Designing a nanobody against L-dopachrome isomerase

The target is an L-dopachrome isomerase from Verrucomicrobiota. Its site is mostly helical and mixes hydrophobic and polar side chains. The binder is a 126-residue nanobody.

Target sequence: MPYLNIETNGSLAPSKSESILKNLSTQIASLLGKPEDYVMVRIGFSPSMSFAGTTEACAFCILINLGLDDLQIPDLSQALTNAVSHALSIRPERIYLRFESPQRSHFAHNGNPFA

Starting nanobody: QVQLQESGGGLVAAGGSLRLSCAASGNNFIIIVMGWYRQAPGKERELVASISYGGRTNYADSVKGRFTISRDNAKNTVYLAMASLKPEDTAVYYCAAITRLSSSGRMKSPEDVEYWGQGTQVTVSS

Every structure and every effect on binding here is a computer prediction, not a measurement. Numbering runs sequentially along each chain and follows no antibody scheme.

At the start, the binder's CDR1 loop lies against the target's N23, Q27, S30 and L31, CDR2 against its D75, Q78, A79 and N82, and CDR3 against its S30, L31, G33, Q72 and L76. Substitutions are always in the binder, and each mutant is built on and compared with the incumbent, the best design so far.

Q: Mutant 1 has G to L at position 54 and T to V at position 99. G54's backbone hydrogen-bonds to target D75, and T99 hydrogen-bonds to target S30. Is predicted binding better or worse?

A: Far worse. No reliable pose emerges, so there are no new contacts to read. Added bulk at 54 or the missing hydroxyl at 99 could be responsible.

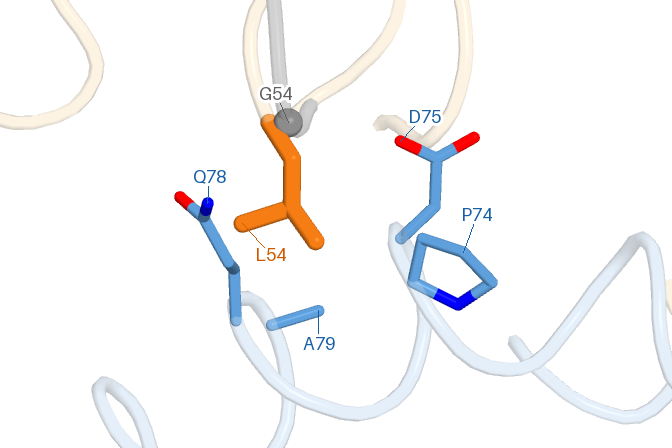
G to L at position 54, overlaid on the earlier design's pose near target P74, D75, Q78 and A79, with the old side chain gray, the new one orange and target residues blue. In every panel, a dashed line is a polar contact in that particular model; the description keeps to bonds found in a majority of the models.

Q: Mutant 2 has G to A at position 54 and G to M at position 105. G54 bonds to target D75 through its backbone, while CDR3's G105 has no steady contact. Is modelled binding preserved?

A: Preserved and improved, so this becomes the incumbent. A54 keeps the backbone bond and packs against target P74 and D75, while M105 rests on target Q72 and D75. Binder Y53 gains a backbone bond and packing with D75, though it stops packing on target N82. Both new side chains plausibly fill empty space, but their contributions cannot be separated.

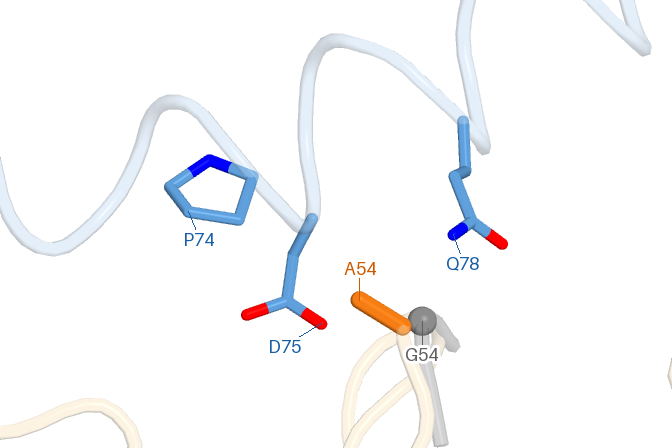
G to A at position 54, with target P74, D75 and Q78.

Q: Mutant 3 has R to T at position 56 and M to S at position 105. R56 forms a salt bridge with target D75, and M105 lies against target Q72 and D75. What would you expect?

A: Expect weaker binding. T56 makes no steady contact, and S105 trades methionine's packing for a hydrogen bond to D75. That bond apparently cannot repay the combined loss of packing and charge pairing.

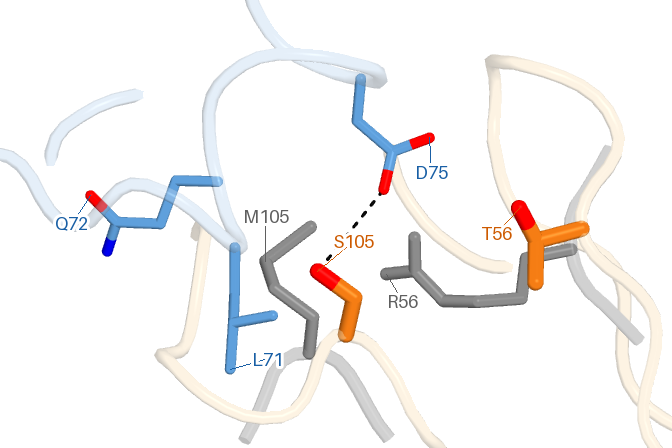
M to S at position 105 and R to T at position 56, with target L71, Q72 and D75.

Q: Mutant 4 has S to R at position 52 and Y to T at position 53. S52 hydrogen-bonds to target D75. Y53 bonds to target D75 and N82 and packs along D75, Q78 and A79. Could this cost the binder some grip?

A: Yes, the predicted grip loosens greatly. R52 forms a salt bridge with D75 and T53 hydrogen-bonds to it, but the ring's packing is gone, and binder I32 and R56 lose their D75 contacts. Binder N73 now reaches target Q78 and N82, suggesting a shifted fit that the new polar contacts do not make up for.

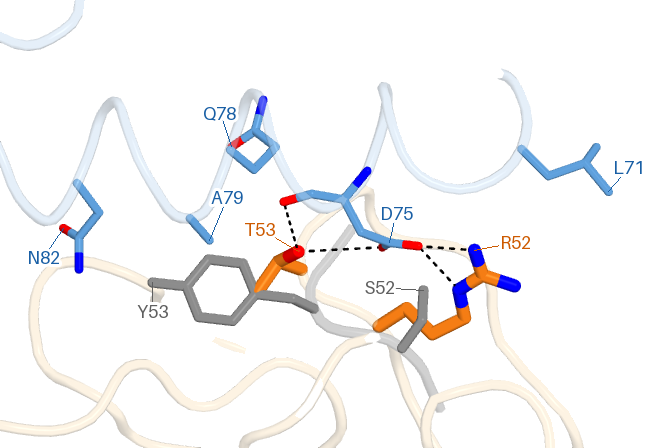
Y to T at position 53 and S to R at position 52, with target L71, D75, Q78, A79 and N82.

Q: Mutant 5 has L to Y at position 101. L101 makes a backbone-to-backbone hydrogen bond with target L31 and nestles against target L31, Q72 and L76. Should the mutant bind worse than the incumbent?

A: Yes, it is predicted to bind worse. Y101 keeps those contacts and also packs and hydrogen-bonds with target D75, while binder M105 loses its packing there. The larger ring may crowd a spot that leucine already fills well.

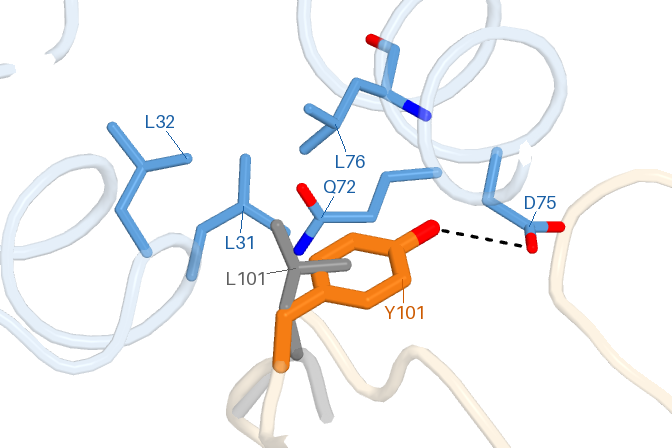
L to Y at position 101, with target L31, L32, Q72, D75 and L76.

Q: Mutant 6 has A to L at position 54 and L to T at position 101. A54 touches target P74 and D75, and L101 sits among target L31, Q72 and L76. Would it bind better or worse?

A: Far worse, by prediction, with no dependable pose. Leucine may be too large at 54, and threonine too short and polar for the target's leucines. Either or both could explain the result.

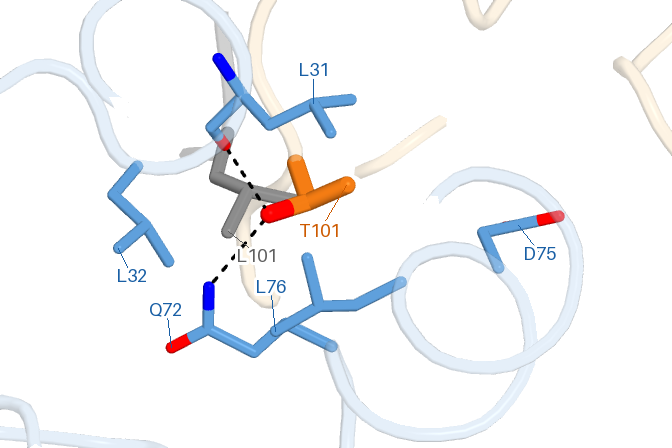
L to T at position 101, with target L31, L32, Q72, D75 and L76.

Q: Mutant 7 has T to I at position 99. In the incumbent, T99 only grazes target S30 and L31. Is modelled binding preserved?

A: Yes, essentially preserved, and the incumbent stays. I99 brushes the same residues, so the hydroxyl seems dispensable here. In hindsight, this points toward L54 as the trouble in mutant 1, although valine at 99 is not tested alone.

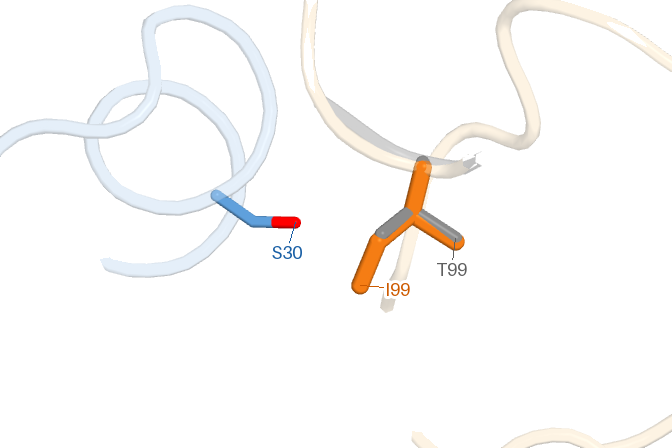
T to I at position 99, with target S30.

Q: Mutant 8 has Y to F at position 53 and L to F at position 101. Y53 packs along target D75, Q78 and A79 and hydrogen-bonds to N82, while L101 contacts target L31, Q72 and L76. What would you expect?

A: Expect much weaker binding. F53 still packs on the helix but has no hydroxyl to bond with N82. F101 spreads onto D75, and binder M105 again loses that contact. Crowding by a ring at 101, as suspected in mutant 5, may compound the lost bond.

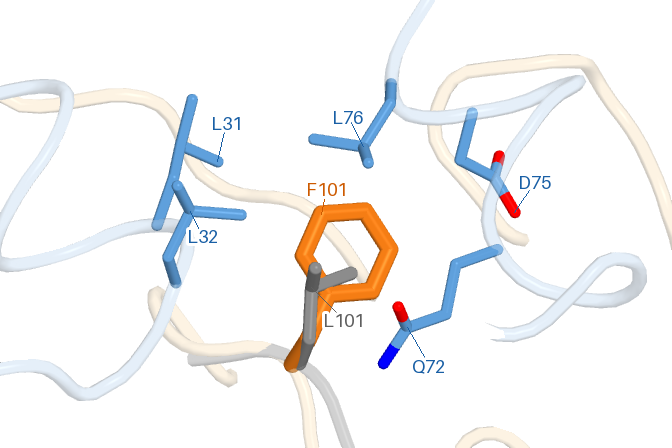
L to F at position 101, with target L31, L32, Q72, D75 and L76.

Q: Mutant 9 has S to P at position 103, where serine lightly brushes target D69, L71 and Q72. Could this cost some grip?

A: No, the predicted grip stays about as before, and the incumbent remains. P103 only skims L71 and Q72, so this position seems peripheral. Binder R56 loses its salt bridge to target D75 without evident cost, which hints that M105 may be the greater loss in mutant 3.

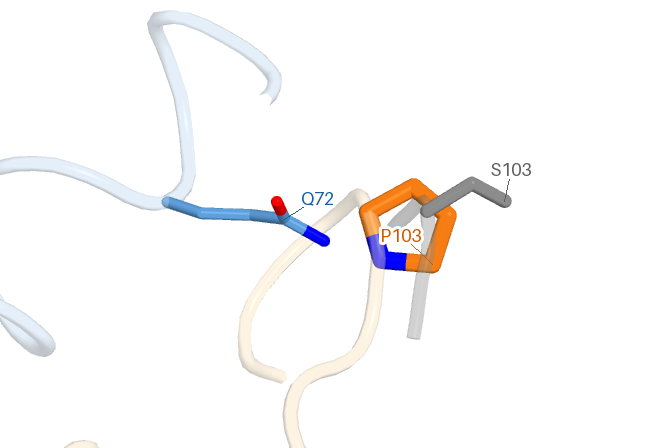
S to P at position 103, with target Q72.

Q: Mutant 10 has A to L at position 54 and S to Q at position 103. A54 lies against target P74 and D75, and S103 makes only glancing contact around target Q72. Should we expect it to bind worse?

A: Yes, worse than the incumbent in the model. L54 keeps the backbone bond to D75 and extends to target Q78, while Q103 has no steady contact. Since 103 tolerates proline, leucine's bulk is the likelier cause, though the contacts show no obvious fault.

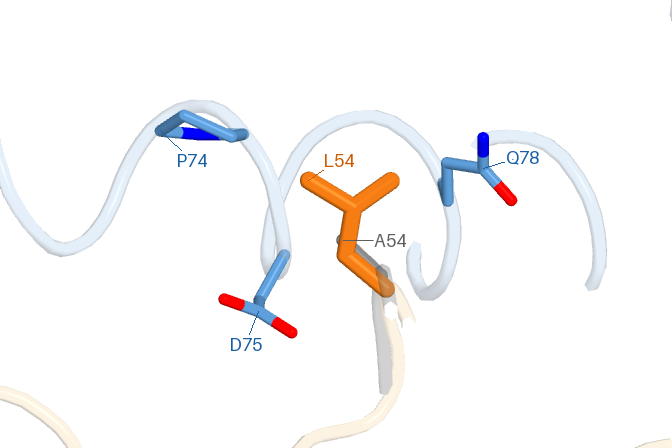
A to L at position 54, with target P74, D75 and Q78.

Q: Mutant 11 has V to D at position 33, a CDR1 residue with no steady target contact. Would it bind better or worse?

A: It is predicted to bind worse. D33 puts a negative charge near target D75, and binder M105 loses its packing on that residue. Repulsion between the carboxylates is a likely reason, so even a position that makes no contact can matter.

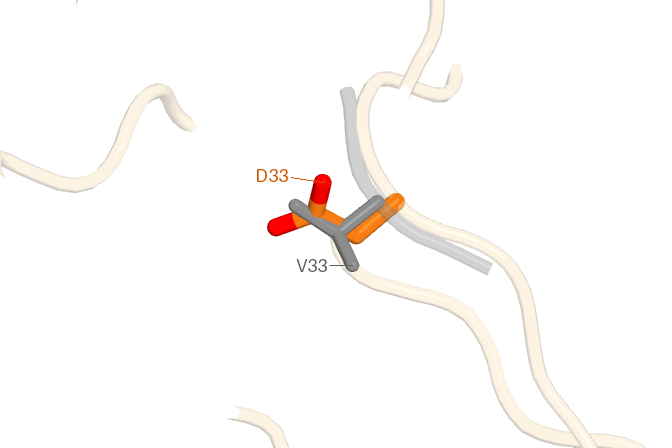
V to D at position 33, with no target residue close enough to be drawn.

Q: Mutant 12 has S to K at position 52 and A to Y at position 54. S52 hydrogen-bonds to target D75, and A54 meets target P74 and D75. Is modelled binding preserved?

A: No, it is sharply reduced, and the complex has no convincing pose. Lysine's charge might suit D75, but two large side chains probably cannot fit where CDR2 runs so close to the target.

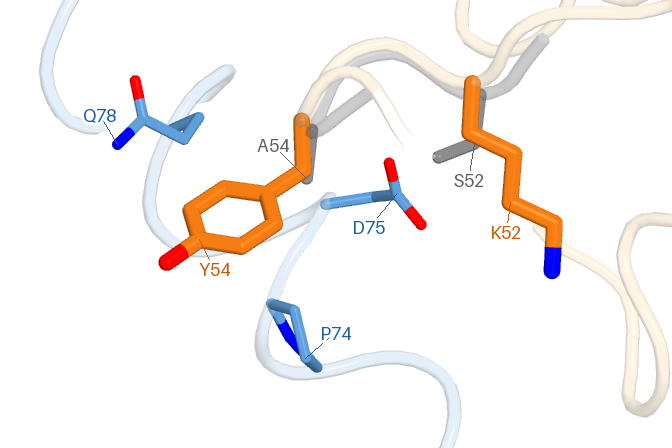
A to Y at position 54 and S to K at position 52, with target P74, D75 and Q78.

Q: Mutant 13 has A to S at position 54 and T to A at position 99. A54 packs against target P74 and D75, while T99 skims target S30 and L31. What would you expect?

A: Expect weaker binding. S54 adds a hydrogen bond to D75 and touches target Q78, A99 still makes only light contact, and binder L101 stops packing on target L31. A smaller residue at 99 may support CDR3 less well, or a hydroxyl may suit 54 poorly.

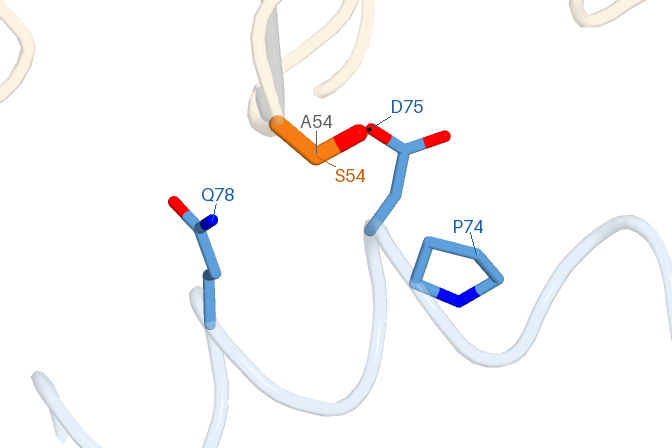
A to S at position 54, with target P74, D75 and Q78.

Q: Mutant 14 has N to S at position 28 and R to F at position 100. N28 hydrogen-bonds to target Q27 and the backbone of N23, and also touches T26. R100 rests on target G33. Could this cost some grip?

A: Yes, the predicted grip is far looser, and no trustworthy pose remains. Serine may be too short to replace asparagine's bonds, or phenylalanine may sit badly beside G33. The pair leaves the cause open.

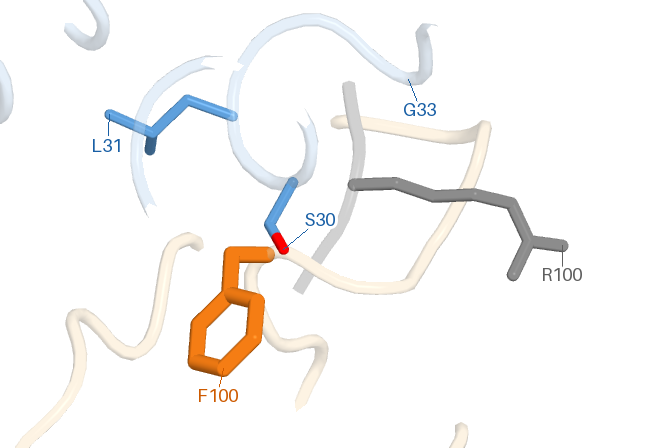
R to F at position 100, with target S30, L31 and G33.

Q: Mutant 15 has S to I at position 102, where serine makes only slight contact with target Q72. Should we expect it to bind worse?

A: No, it is predicted to bind better and becomes the incumbent. The backbone of I102 hydrogen-bonds to Q72. Binder N28 gains a backbone bond to target Q27 and binder F29 packs on target T26, while R56 loses its salt bridge. Because the new bond at 102 uses the backbone, isoleucine may help by settling the loop's shape.

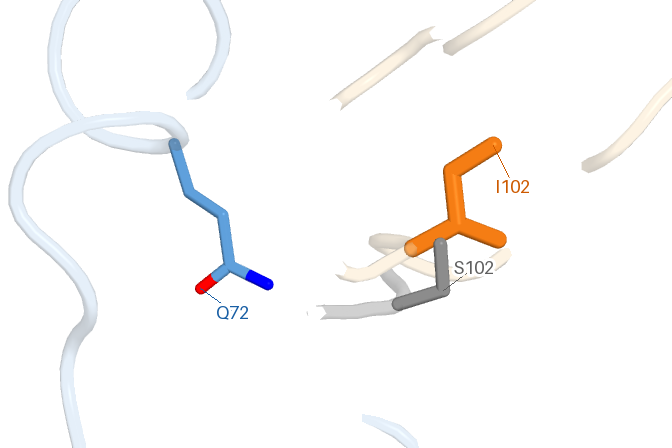
S to I at position 102, with target Q72.

Q: Mutant 16 has S to R at position 103 and S to T at position 104. S103 grazes target D69, L71 and Q72, and S104 has no steady contact. Would it bind better or worse?

A: Neither: predicted binding is about the same, and the incumbent stays. R103 forms no salt bridge with D69, and T104 remains uninvolved. Both side chains probably face mostly solvent.

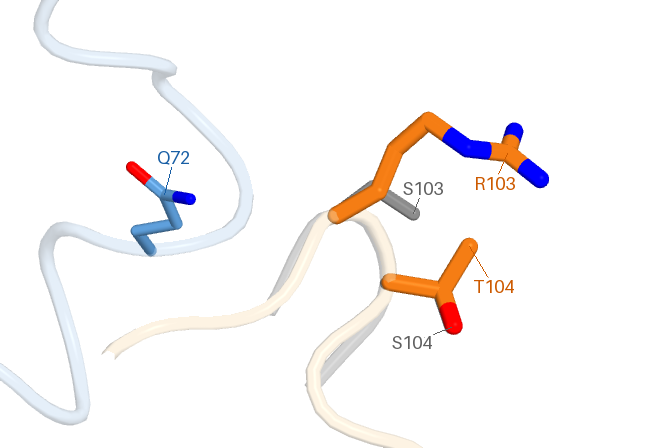
S to R at position 103 and S to T at position 104, with target Q72.

Q: Mutant 17 has S to T at position 52 and Y to D at position 53. S52 hydrogen-bonds to target D75, while Y53 bonds to target D75 and N82 and covers Q78 and A79. Is modelled binding preserved?

A: No, it falls steeply, with no reliable pose. Aspartate removes the ring and brings negative charge toward D75, and threonine's extra methyl may crowd 52. These possible costs cannot be told apart.

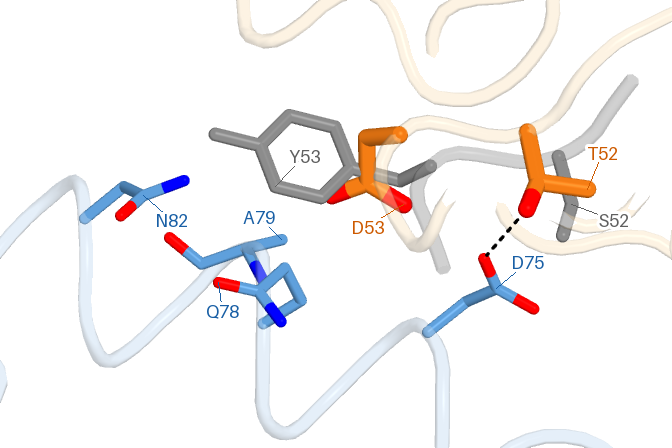
Y to D at position 53 and S to T at position 52, with target D75, Q78, A79 and N82.

The best design is mutant 15, which carries G to A at position 54, S to I at position 102 and G to M at position 105. It is predicted to bind far better than the starting nanobody, and its interface is modelled with confidence.

Final sequence: QVQLQESGGGLVAAGGSLRLSCAASGNNFIIIVMGWYRQAPGKERELVASISYAGRTNYADSVKGRFTISRDNAKNTVYLAMASLKPEDTAVYYCAAITRLISSMRMKSPEDVEYWGQGTQVTVSS

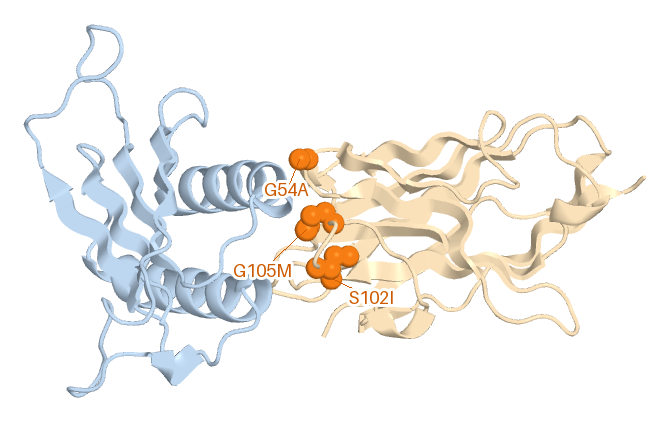
The final complex, with the target pale blue, the binder pale orange and side chains that differ from the start as orange spheres.

The predictions favor a close fit around target D75. In the binder's CDR2, that means a small hydrogen-bonding serine at 52, tyrosine at 53 to cover target Q78 and A79 and bond to N82, and a compact alanine at 54, though these positions are only tested in paired substitutions. In CDR3, they favor leucine at 101 against target L31 and L76, isoleucine at 102 with its backbone bonded to target Q72, and methionine at 105 across Q72 and D75. Binder N28, F29, I30 and I32 complete the interface, mainly along target T26 to L31, while positions 103 and 104 look permissive and 99 accepts isoleucine.

The predictions argue against bulk at 52 and 54, aromatic rings at 101, and acidic side chains near target D75. Extra hydrogen bonds or salt bridges to D75 do not appear to compensate for disturbing the packing around it.